# Charge and packing in an antibody against a DUF433 domain

How does an antibody hold a surface where charges and greasy side chains sit side by side? That was the problem posed by this site on a DUF433 domain-containing protein. Its helices carried acidic residues among leucines and alanines, while its loops brought in several arginines. Covering nonpolar surface generally pays, but taking water away from a charge is costly unless a partner is supplied.

The target sequence was: MVADDRITFNPLQCGGRPCVRGMRIRVSDVLDLLAAGLSHADVVAELPDLEPADVVACLRYASALTARPEAAA

The starting antibody Fv was: VH: QVQLVQSGAEVKKPGSSVKVSCKASGYTFTKSAISWVRQAPGQGLEWMGRIVIKIGKTNYAQKFQGRVTITADKSTSTAYMELSSLRSEDTAVYYCARILLFYQDDDSRHYWGQGTTVTVSS VL: QSVLTQPPSASGTPGQRVTISCSGSSSNIGSYGANWYQQLPGTAPKLLIYDDQPDPRGVPDRFSGSKSGTSASLAISGLQSEDEADYYCAAAVLAKLSYVFGGGIKLTVL

Predicted structure:
Amino acid sequence: MVADDRITFNPLQCGGRPCVRGMRIRVSDVLDLLAAGLSHADVVAELPDLEPADVVACLRYASALTARPEAAA
Amino acid sequence: QVQLVQSGAEVKKPGSSVKVSCKASGYTFTKSAISWVRQAPGQGLEWMGRIVIKIGKTNYAQKFQGRVTITADKSTSTAYMELSSLRSEDTAVYYCARILLFYQDDDSRHYWGQGTTVTVSS
Amino acid sequence: QSVLTQPPSASGTPGQRVTISCSGSSSNIGSYGANWYQQLPGTAPKLLIYDDQPDPRGVPDRFSGSKSGTSASLAISGLQSEDEADYYCAAAVLAKLSYVFGGGIKLTVL
Repeated sequence: MVADDRITFNPLQCGGRPCVRGMRIRVSDVLDLLAAGLSHADVVAELPDLEPADVVACLRYASALTARPEAAA
Repeated sequence: QVQLVQSGAEVKKPGSSVKVSCKASGYTFTKSAISWVRQAPGQGLEWMGRIVIKIGKTNYAQKFQGRVTITADKSTSTAYMELSSLRSEDTAVYYCARILLFYQDDDSRHYWGQGTTVTVSS
Repeated sequence: QSVLTQPPSASGTPGQRVTISCSGSSSNIGSYGANWYQQLPGTAPKLLIYDDQPDPRGVPDRFSGSKSGTSASLAISGLQSEDEADYYCAAAVLAKLSYVFGGGIKLTVL
């Protein structure tokens, strides 16, 4: 899989936590919306600056974190 | 330019309901969420709830859960707020507002309606 | 609980700098910062600051926002008589898809 450059880290935004394409949208915000039962399209409706690929990028980022016992905190 | 134009002032009796409209123009209505915020005389702003227009999902502040219903009509670009079981304490100016939870594109900034005065008196 | 606390009032003289505080929590300001609204008497609120940037639609550069931890501040430099208004901080609570306002602060220009 191609590394996903849609996930960004900016200490001036979101407390330096992973965000989407330099926007004030955290990966966890996207995941919280999905967990609340929103579809990918509905997440984009809630956060209209997102693209569908951003939602996928957030999921891939989270999946990689949870798959890292050898690297995870 | 973005405009939110609300329906006119209402005088209501206790125990009744009021439904305030908010017509949006100047942007793609379905790419937004509309919040309702009230302000009692001499008091601060109080967020009541919102609707995500495209999907129709609502979120209400706990204080208003069970009494407030927020809806939208995509064909007329109009949002509505209905508050039931009115009391004198519900006397306030009611605003609709396009409030962004996150920083969005340039045309997605916050905009407010002019306000609708609702007076609840016997 | 997601409660935004503002002092009830502040004052300043023309030309001075005034700083207005807003205290929140990790669930609101700590996560997403604060927005600031000005409300002139008899009018709807107007967005001044989105997080720490002024709204480009006619907000003078003398208005600025900042945040530290779970608190935010609005600074008004070069205070003018027309700045006499009520000021509200507000913040998103994304986990609940909700918004909260502070109690508001009445700024008097002496």

Every structure and binding outcome here was computed, with no experiment behind it. Each trial made one or two replacements in the best design so far, which I'll call the template. Antibody residues are marked heavy or light, and are numbered sequentially along each chain.

## Heavy CDR-H2 and the acidic helix

Trial 1 paired heavy K54W with heavy K57I, and the predicted affinity trailed that of the starting template. Heavy Lys54 had rested against target Ala45, and heavy Lys57 had grazed target Leu38. The variant had no reliable pose, so I can only suggest that two positive charges were missed near an acidic surface. Neither replacement could be blamed alone.

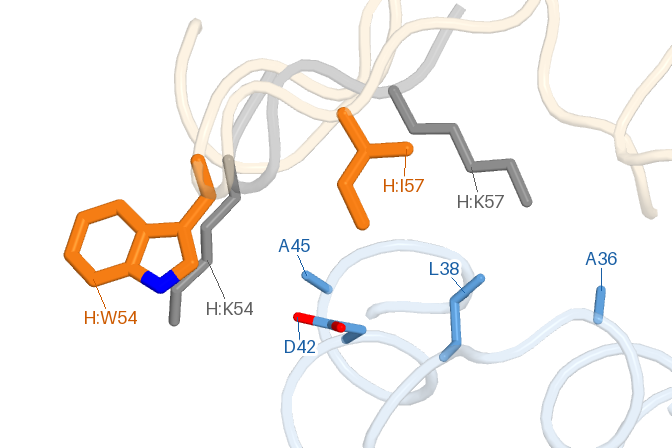
Heavy K54W and K57I near target Leu38, Asp42 and Ala45, with old side chains in gray, new ones in orange and target residues in blue. Each close-up shows one of several predicted models, with close polar atoms joined by dashes; only those that persist from model to model count as bonds in the text.

In trial 2, heavy R50H was predicted to weaken binding. Heavy Arg50 had formed a salt bridge with target Glu46. Histidine is shorter and mostly neutral, so it probably could not stand in, although the variant's placement was too uncertain to show this.

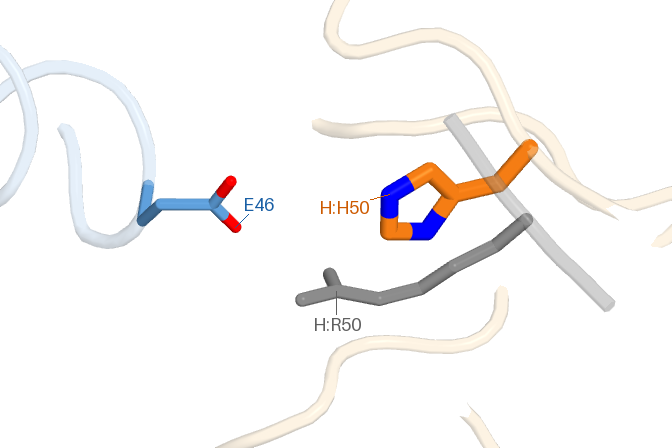
Heavy R50H beside target Glu46.

Trial 3 combined heavy R50N with heavy K54I, which appeared to compromise modelled binding. This pair replaced both the partner of target Glu46 and the lysine lying against target Ala45. Again no dependable pose emerged. Loss of the salt bridge was a plausible cause, given the previous trial, and the template stayed as it was.

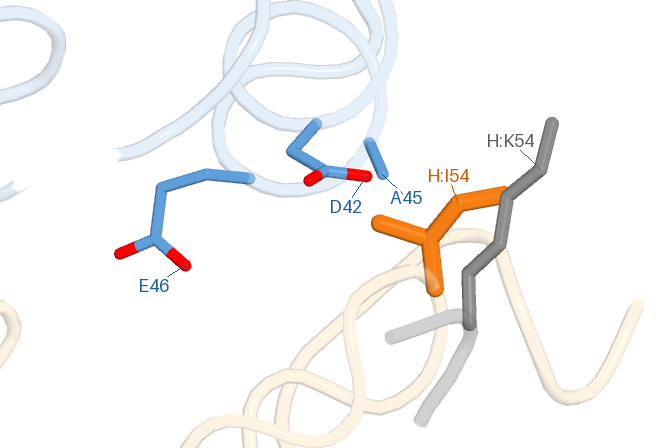
Heavy K54I, laid onto the template's pose, with target Asp42, Ala45 and Glu46.

## Light CDR-L1 and the edge of CDR-H2

Trial 4 introduced light G30R and light Y32Q, and the computed affinity roughly equalled the template's. Light position 30 had no lasting contact as either glycine or arginine. Light Tyr32 had packed against target Asp29 and hydrogen-bonded to it, whereas glutamine only brushed target Arg26 and Asp29. The contacts did not explain why that loss was tolerated. The pair was not carried forward.

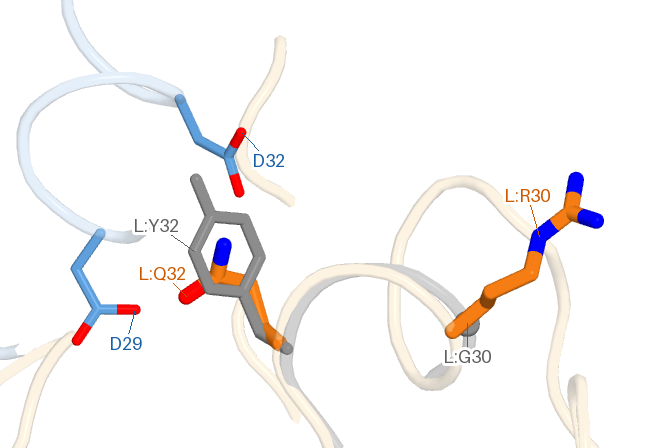
Light Y32Q and G30R with target Asp29 and Asp32, the old binder laid onto the new pose.

In trial 5, heavy K57E was predicted to weaken binding. Heavy Lys57 had made only a glancing contact with target Leu38, yet the glutamate variant could not be placed with confidence. One possible reading is electrostatic: even a peripheral residue can feel repulsion from an acidic surface.

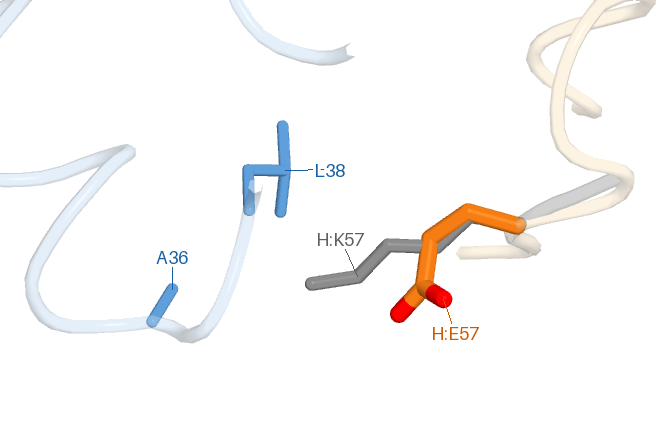
Heavy K57E, laid onto the template's pose, near target Ala36 and Leu38.

## Light CDR-L2 and CDR-L3

Trial 6 brought in light Q53E and light A95L, which appeared to boost modelled binding. Neither original residue had touched the target consistently. Now light Glu53 formed a salt bridge with target Arg24, and light Leu95 lay against target Asp32, Ala35 and Ala36. An acid had met a loop arginine, and a longer nonpolar side chain had reached a helix face where small alanines left room. Either could have supplied the gain, and both entered the template.

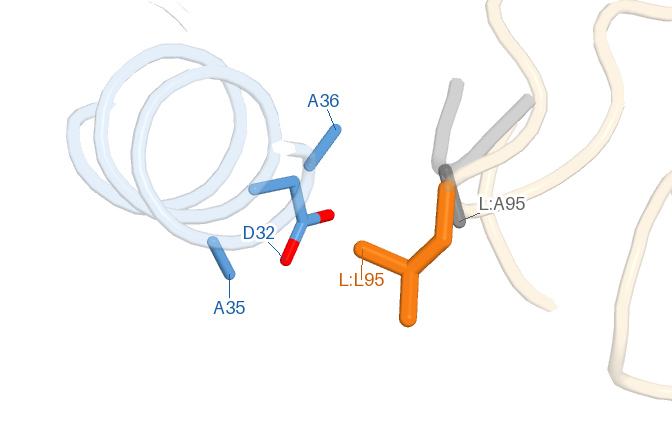
Light A95L with target Asp32, Ala35 and Ala36, the old binder laid onto the new pose.

In trial 7, the predicted affinity conferred by light L94N fell far below that of the new template. Light Leu94 had packed against target Asp32, but asparagine found no steady partner. Light Tyr32 also lost its hydrogen bond to target Asp32, and light Leu95 left target Ala35. New salt bridges, from heavy Lys31 to target Asp49 and light Lys96 to target Asp29, evidently did not compensate. The leucine may have helped seat its neighbours on the helix.

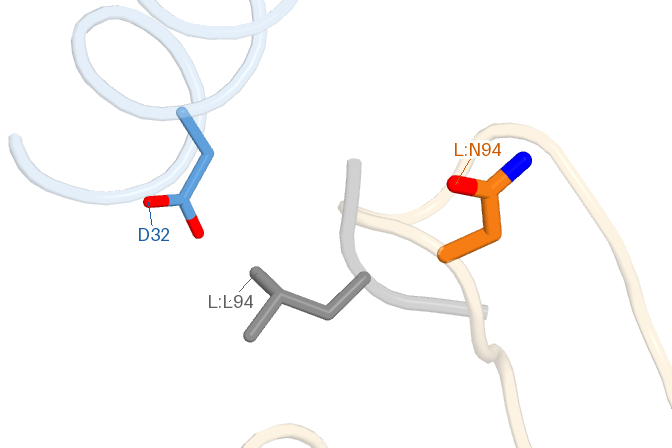
Light L94N beside target Asp32.

## Heavy CDR-H3 and the target loops

In trial 8, heavy F102Y was predicted to strengthen binding. Heavy Phe102 had packed against target Asp29, Leu33 and Leu47. With tyrosine the pose shifted, and the side chain lay among target Ile25, Leu47, Pro48 and Asp49, hydrogen-bonding to that aspartate. Heavy Gln104 gained a hydrogen bond to the backbone of target Arg24, and the backbone of light Ser31 gained one to target Arg17, though some packing elsewhere was lost. Tyrosine plausibly suited these loops by offering both a ring and a polar tip. It joined the template.

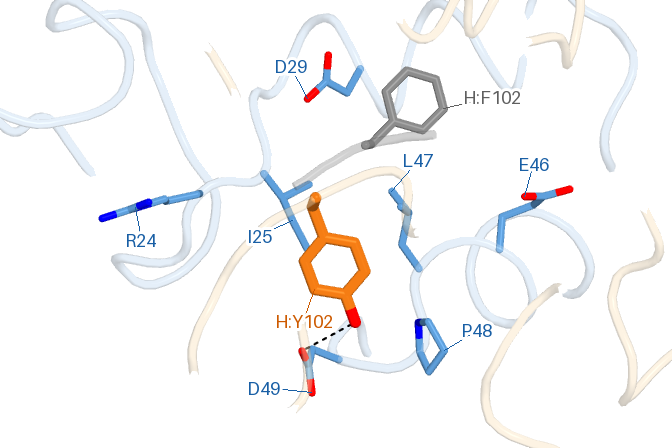
Heavy F102Y among target Ile25, Asp29, Leu47, Pro48 and Asp49.

## The light chain along the target helix

Trial 9, light L97Y, appeared to compromise modelled binding severely. Light Leu97 had nestled against target Ala36 and Leu38, a small nonpolar patch at the end of the helix. The tyrosine variant gave no trustworthy pose. Perhaps its long, rigid ring did not fit there.

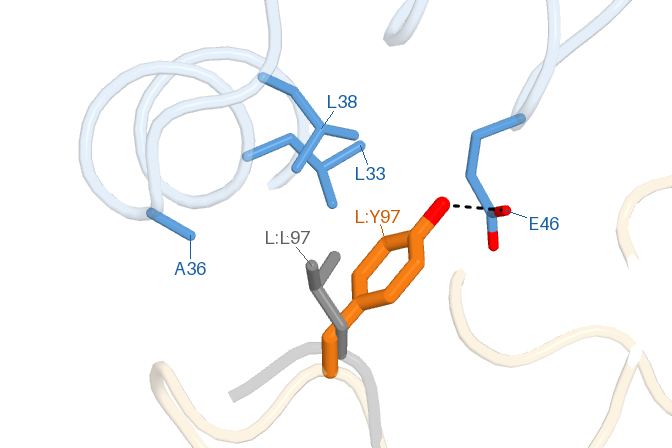
Light L97Y with target Leu33, Ala36, Leu38 and Glu46.

Trial 10 repeated light L94N, now alongside heavy Tyr102, and the expected affinity trailed the template's by a wide margin. In this template light Leu94 lay against target Asp29 and Leu33, and asparagine again held on to nothing. The pose moved, and heavy Tyr102 lost both its packing and its hydrogen bond with target Asp49. A light-chain replacement had thus been felt across the interface.

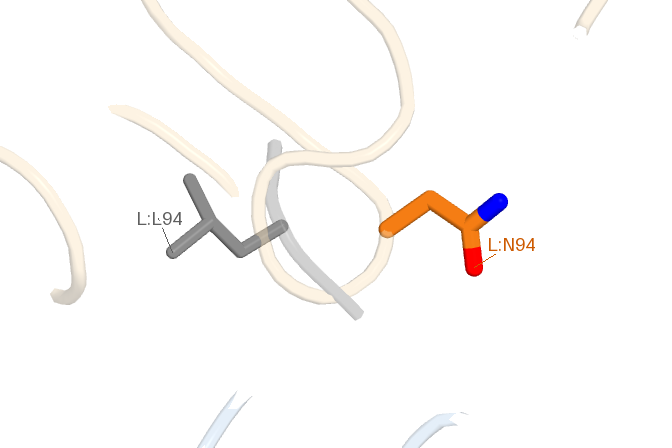
Light L94N, the old binder laid onto the new pose, with no target residue near enough to draw.

In trial 11, light Y32K was predicted to weaken binding greatly. Light Tyr32 had made a hydrogen bond to target Asp32 and a backbone hydrogen bond to target Arg26. Lysine exchanged these for a salt bridge with target Asp29, while heavy Tyr102 let go of target Asp49 and heavy Ile55 left target Asp42. The new charge pair was apparently worth less than the contacts given up.

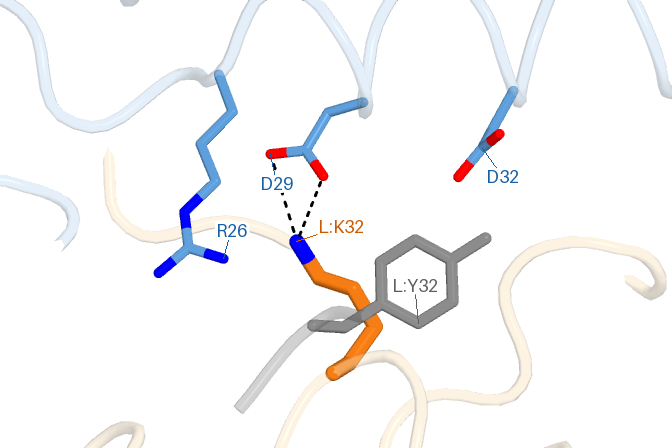
Light Y32K with target Arg26, Asp29 and Asp32.

Trial 12, light L94R, appeared to reduce computed affinity. Where leucine had covered target Asp29 and Leu33, arginine packed against target Asp32 and formed a salt bridge with it. That looked reasonable locally, but the pose shifted. Heavy Tyr102 picked up target Leu33 while losing target Ile25, Pro48 and its hydrogen bond to Asp49, which may have outweighed the bridge.

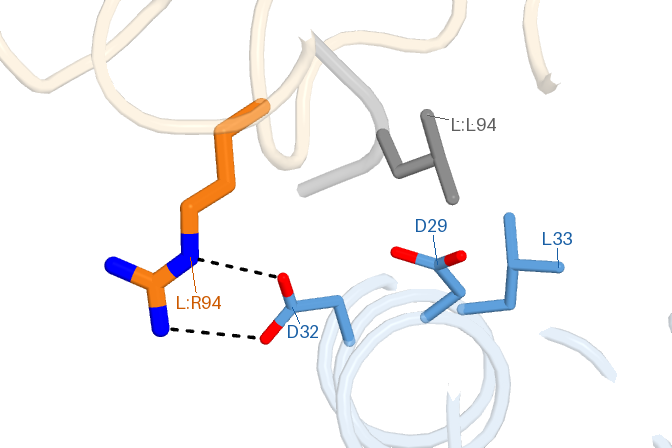
Light L94R with target Asp29, Asp32 and Leu33.

In trial 13, the predicted affinity conferred by light L94Y also trailed the template's. Tyrosine settled against target Asp32, the pose shifted, and heavy Tyr102 lost the same loop contacts as before. Both larger replacements had kept some packing and cost less than asparagine. I infer that this position needed to touch the helix, and that leucine did so in the way most compatible with the rest of the interface.

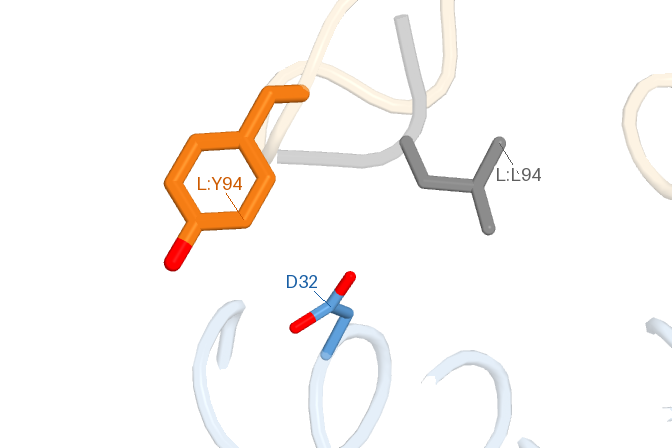
Light L94Y beside target Asp32, the old binder laid onto the new pose.

## Around target Glu46 and Asp32

In trial 14, heavy L101F was predicted to strengthen binding greatly. Heavy Leu101 had only skimmed target Glu46 and Leu47, whereas phenylalanine packed against target Leu33 and Glu46. Its broad ring probably filled space that leucine had left between the two helices. Heavy Lys31 also gained contact with target Pro48. Although heavy Asp105 came close to the like charge of target Asp49, this variant became the template.

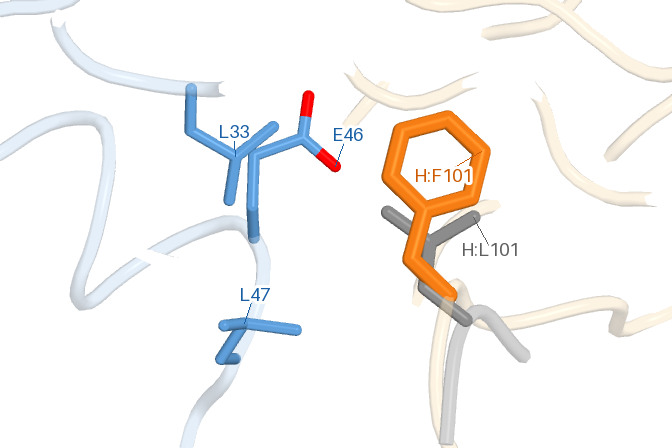
Heavy L101F with target Leu33, Glu46 and Leu47.

Trial 15, light Y32H, appeared to compromise modelled binding. Histidine kept the backbone hydrogen bond to target Arg26, but bonded to target Asp29 in place of the tyrosine's hydrogen bond and packing with target Asp32. Light Leu95 also lost target Ala35. The smaller ring may have lacked the reach, although the neutral result with glutamine, in a paired trial on an earlier template, cautioned against calling tyrosine indispensable.

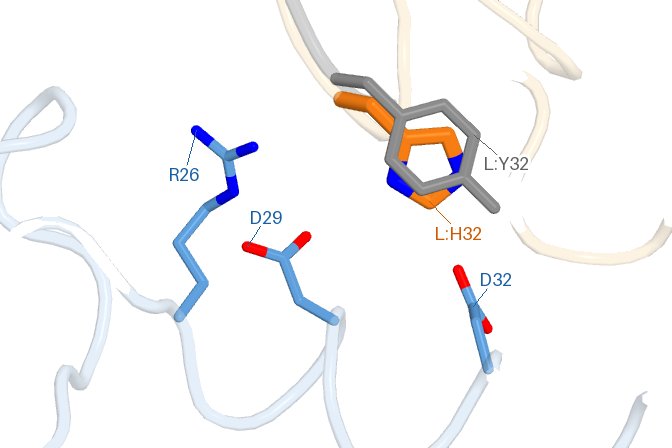
Light Y32H with target Arg26, Asp29 and Asp32.

In trial 16, the computed affinity conferred by heavy R50L fell far short of the template's. The salt bridge to target Glu46 vanished, and leucine made no stable contact in its place. With no other contact changes noted, this was the clearest suggestion that the bridge mattered.

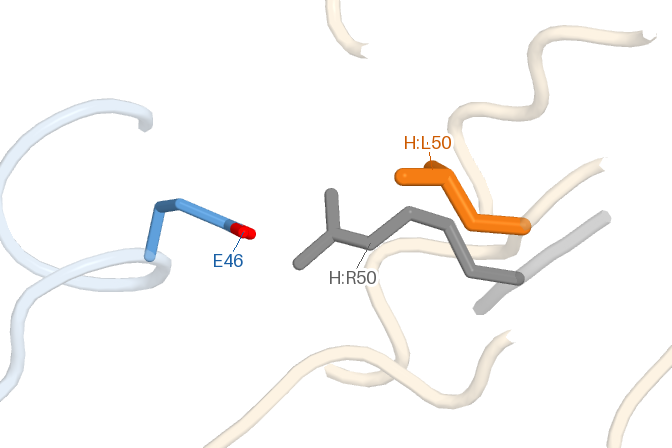
Heavy R50L beside target Glu46.

In trial 17, heavy R50K together with heavy F101R was predicted to weaken binding sharply. Heavy Lys50 preserved the salt bridge with target Glu46. Heavy Arg101 lay against target Glu46 and Leu47 but lacked the ring's contact with target Leu33, and light Ser31 and Tyr32 lost their backbone hydrogen bonds. Losing the aromatic packing was a plausible cause, but lysine was never tried alone at heavy position 50, so its share remained unknown.

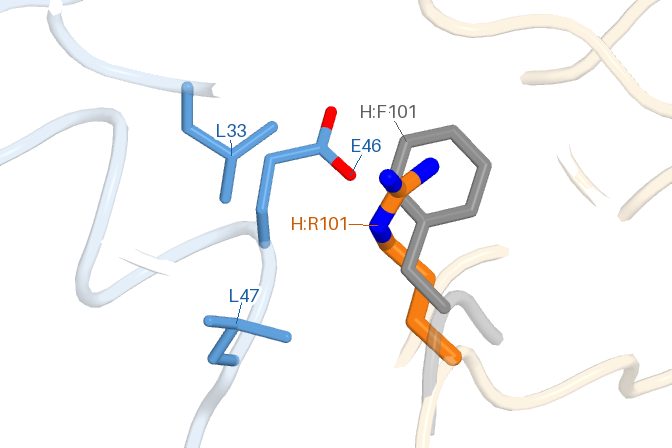
Heavy F101R with target Leu33, Glu46 and Leu47.

## The interface as a whole

The best design overall came from trial 14. It carried light Q53E, light A95L, heavy F102Y and heavy L101F, and its predicted binding was far better than the start's.

Its sequence was: VH: QVQLVQSGAEVKKPGSSVKVSCKASGYTFTKSAISWVRQAPGQGLEWMGRIVIKIGKTNYAQKFQGRVTITADKSTSTAYMELSSLRSEDTAVYYCARILFYYQDDDSRHYWGQGTTVTVSS VL: QSVLTQPPSASGTPGQRVTISCSGSSSNIGSYGANWYQQLPGTAPKLLIYDDEPDPRGVPDRFSGSKSGTSASLAISGLQSEDEADYYCAAAVLLKLSYVFGGGIKLTVL

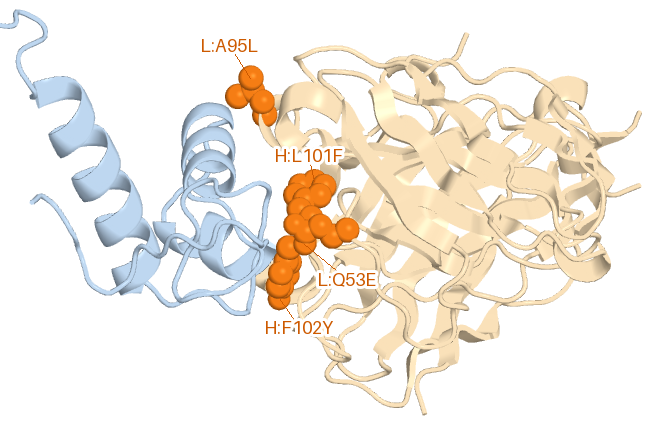
The whole final complex, with the target in pale blue, the antibody in pale orange and the side chains that differ from the start as orange spheres.

So what did this target want from a binder? The predictions favored two neighbouring aromatics in CDR-H3: heavy Phe101 against target Leu33 and Glu46, and heavy Tyr102 among the loops, hydrogen-bonded to target Asp49. Along the helix from target Asp29 to Ala36, they favored leucines at light positions 94 and 97, with light Tyr32 preferred over lysine or histidine. Heavy Arg50 was the favored partner for target Glu46. Light Glu53, facing target Arg24, and light Leu95, on the helix, were supported as a pair.

The predictions disfavored stripping positive charge from CDR-H2, putting polar or bulkier side chains at light position 94, and putting tyrosine at light position 97. They also argued against judging a replacement by its new salt bridge, since several variants gained one and still fared worse. Charge pairs were favored where they left the surrounding packing and hydrogen bonds in place.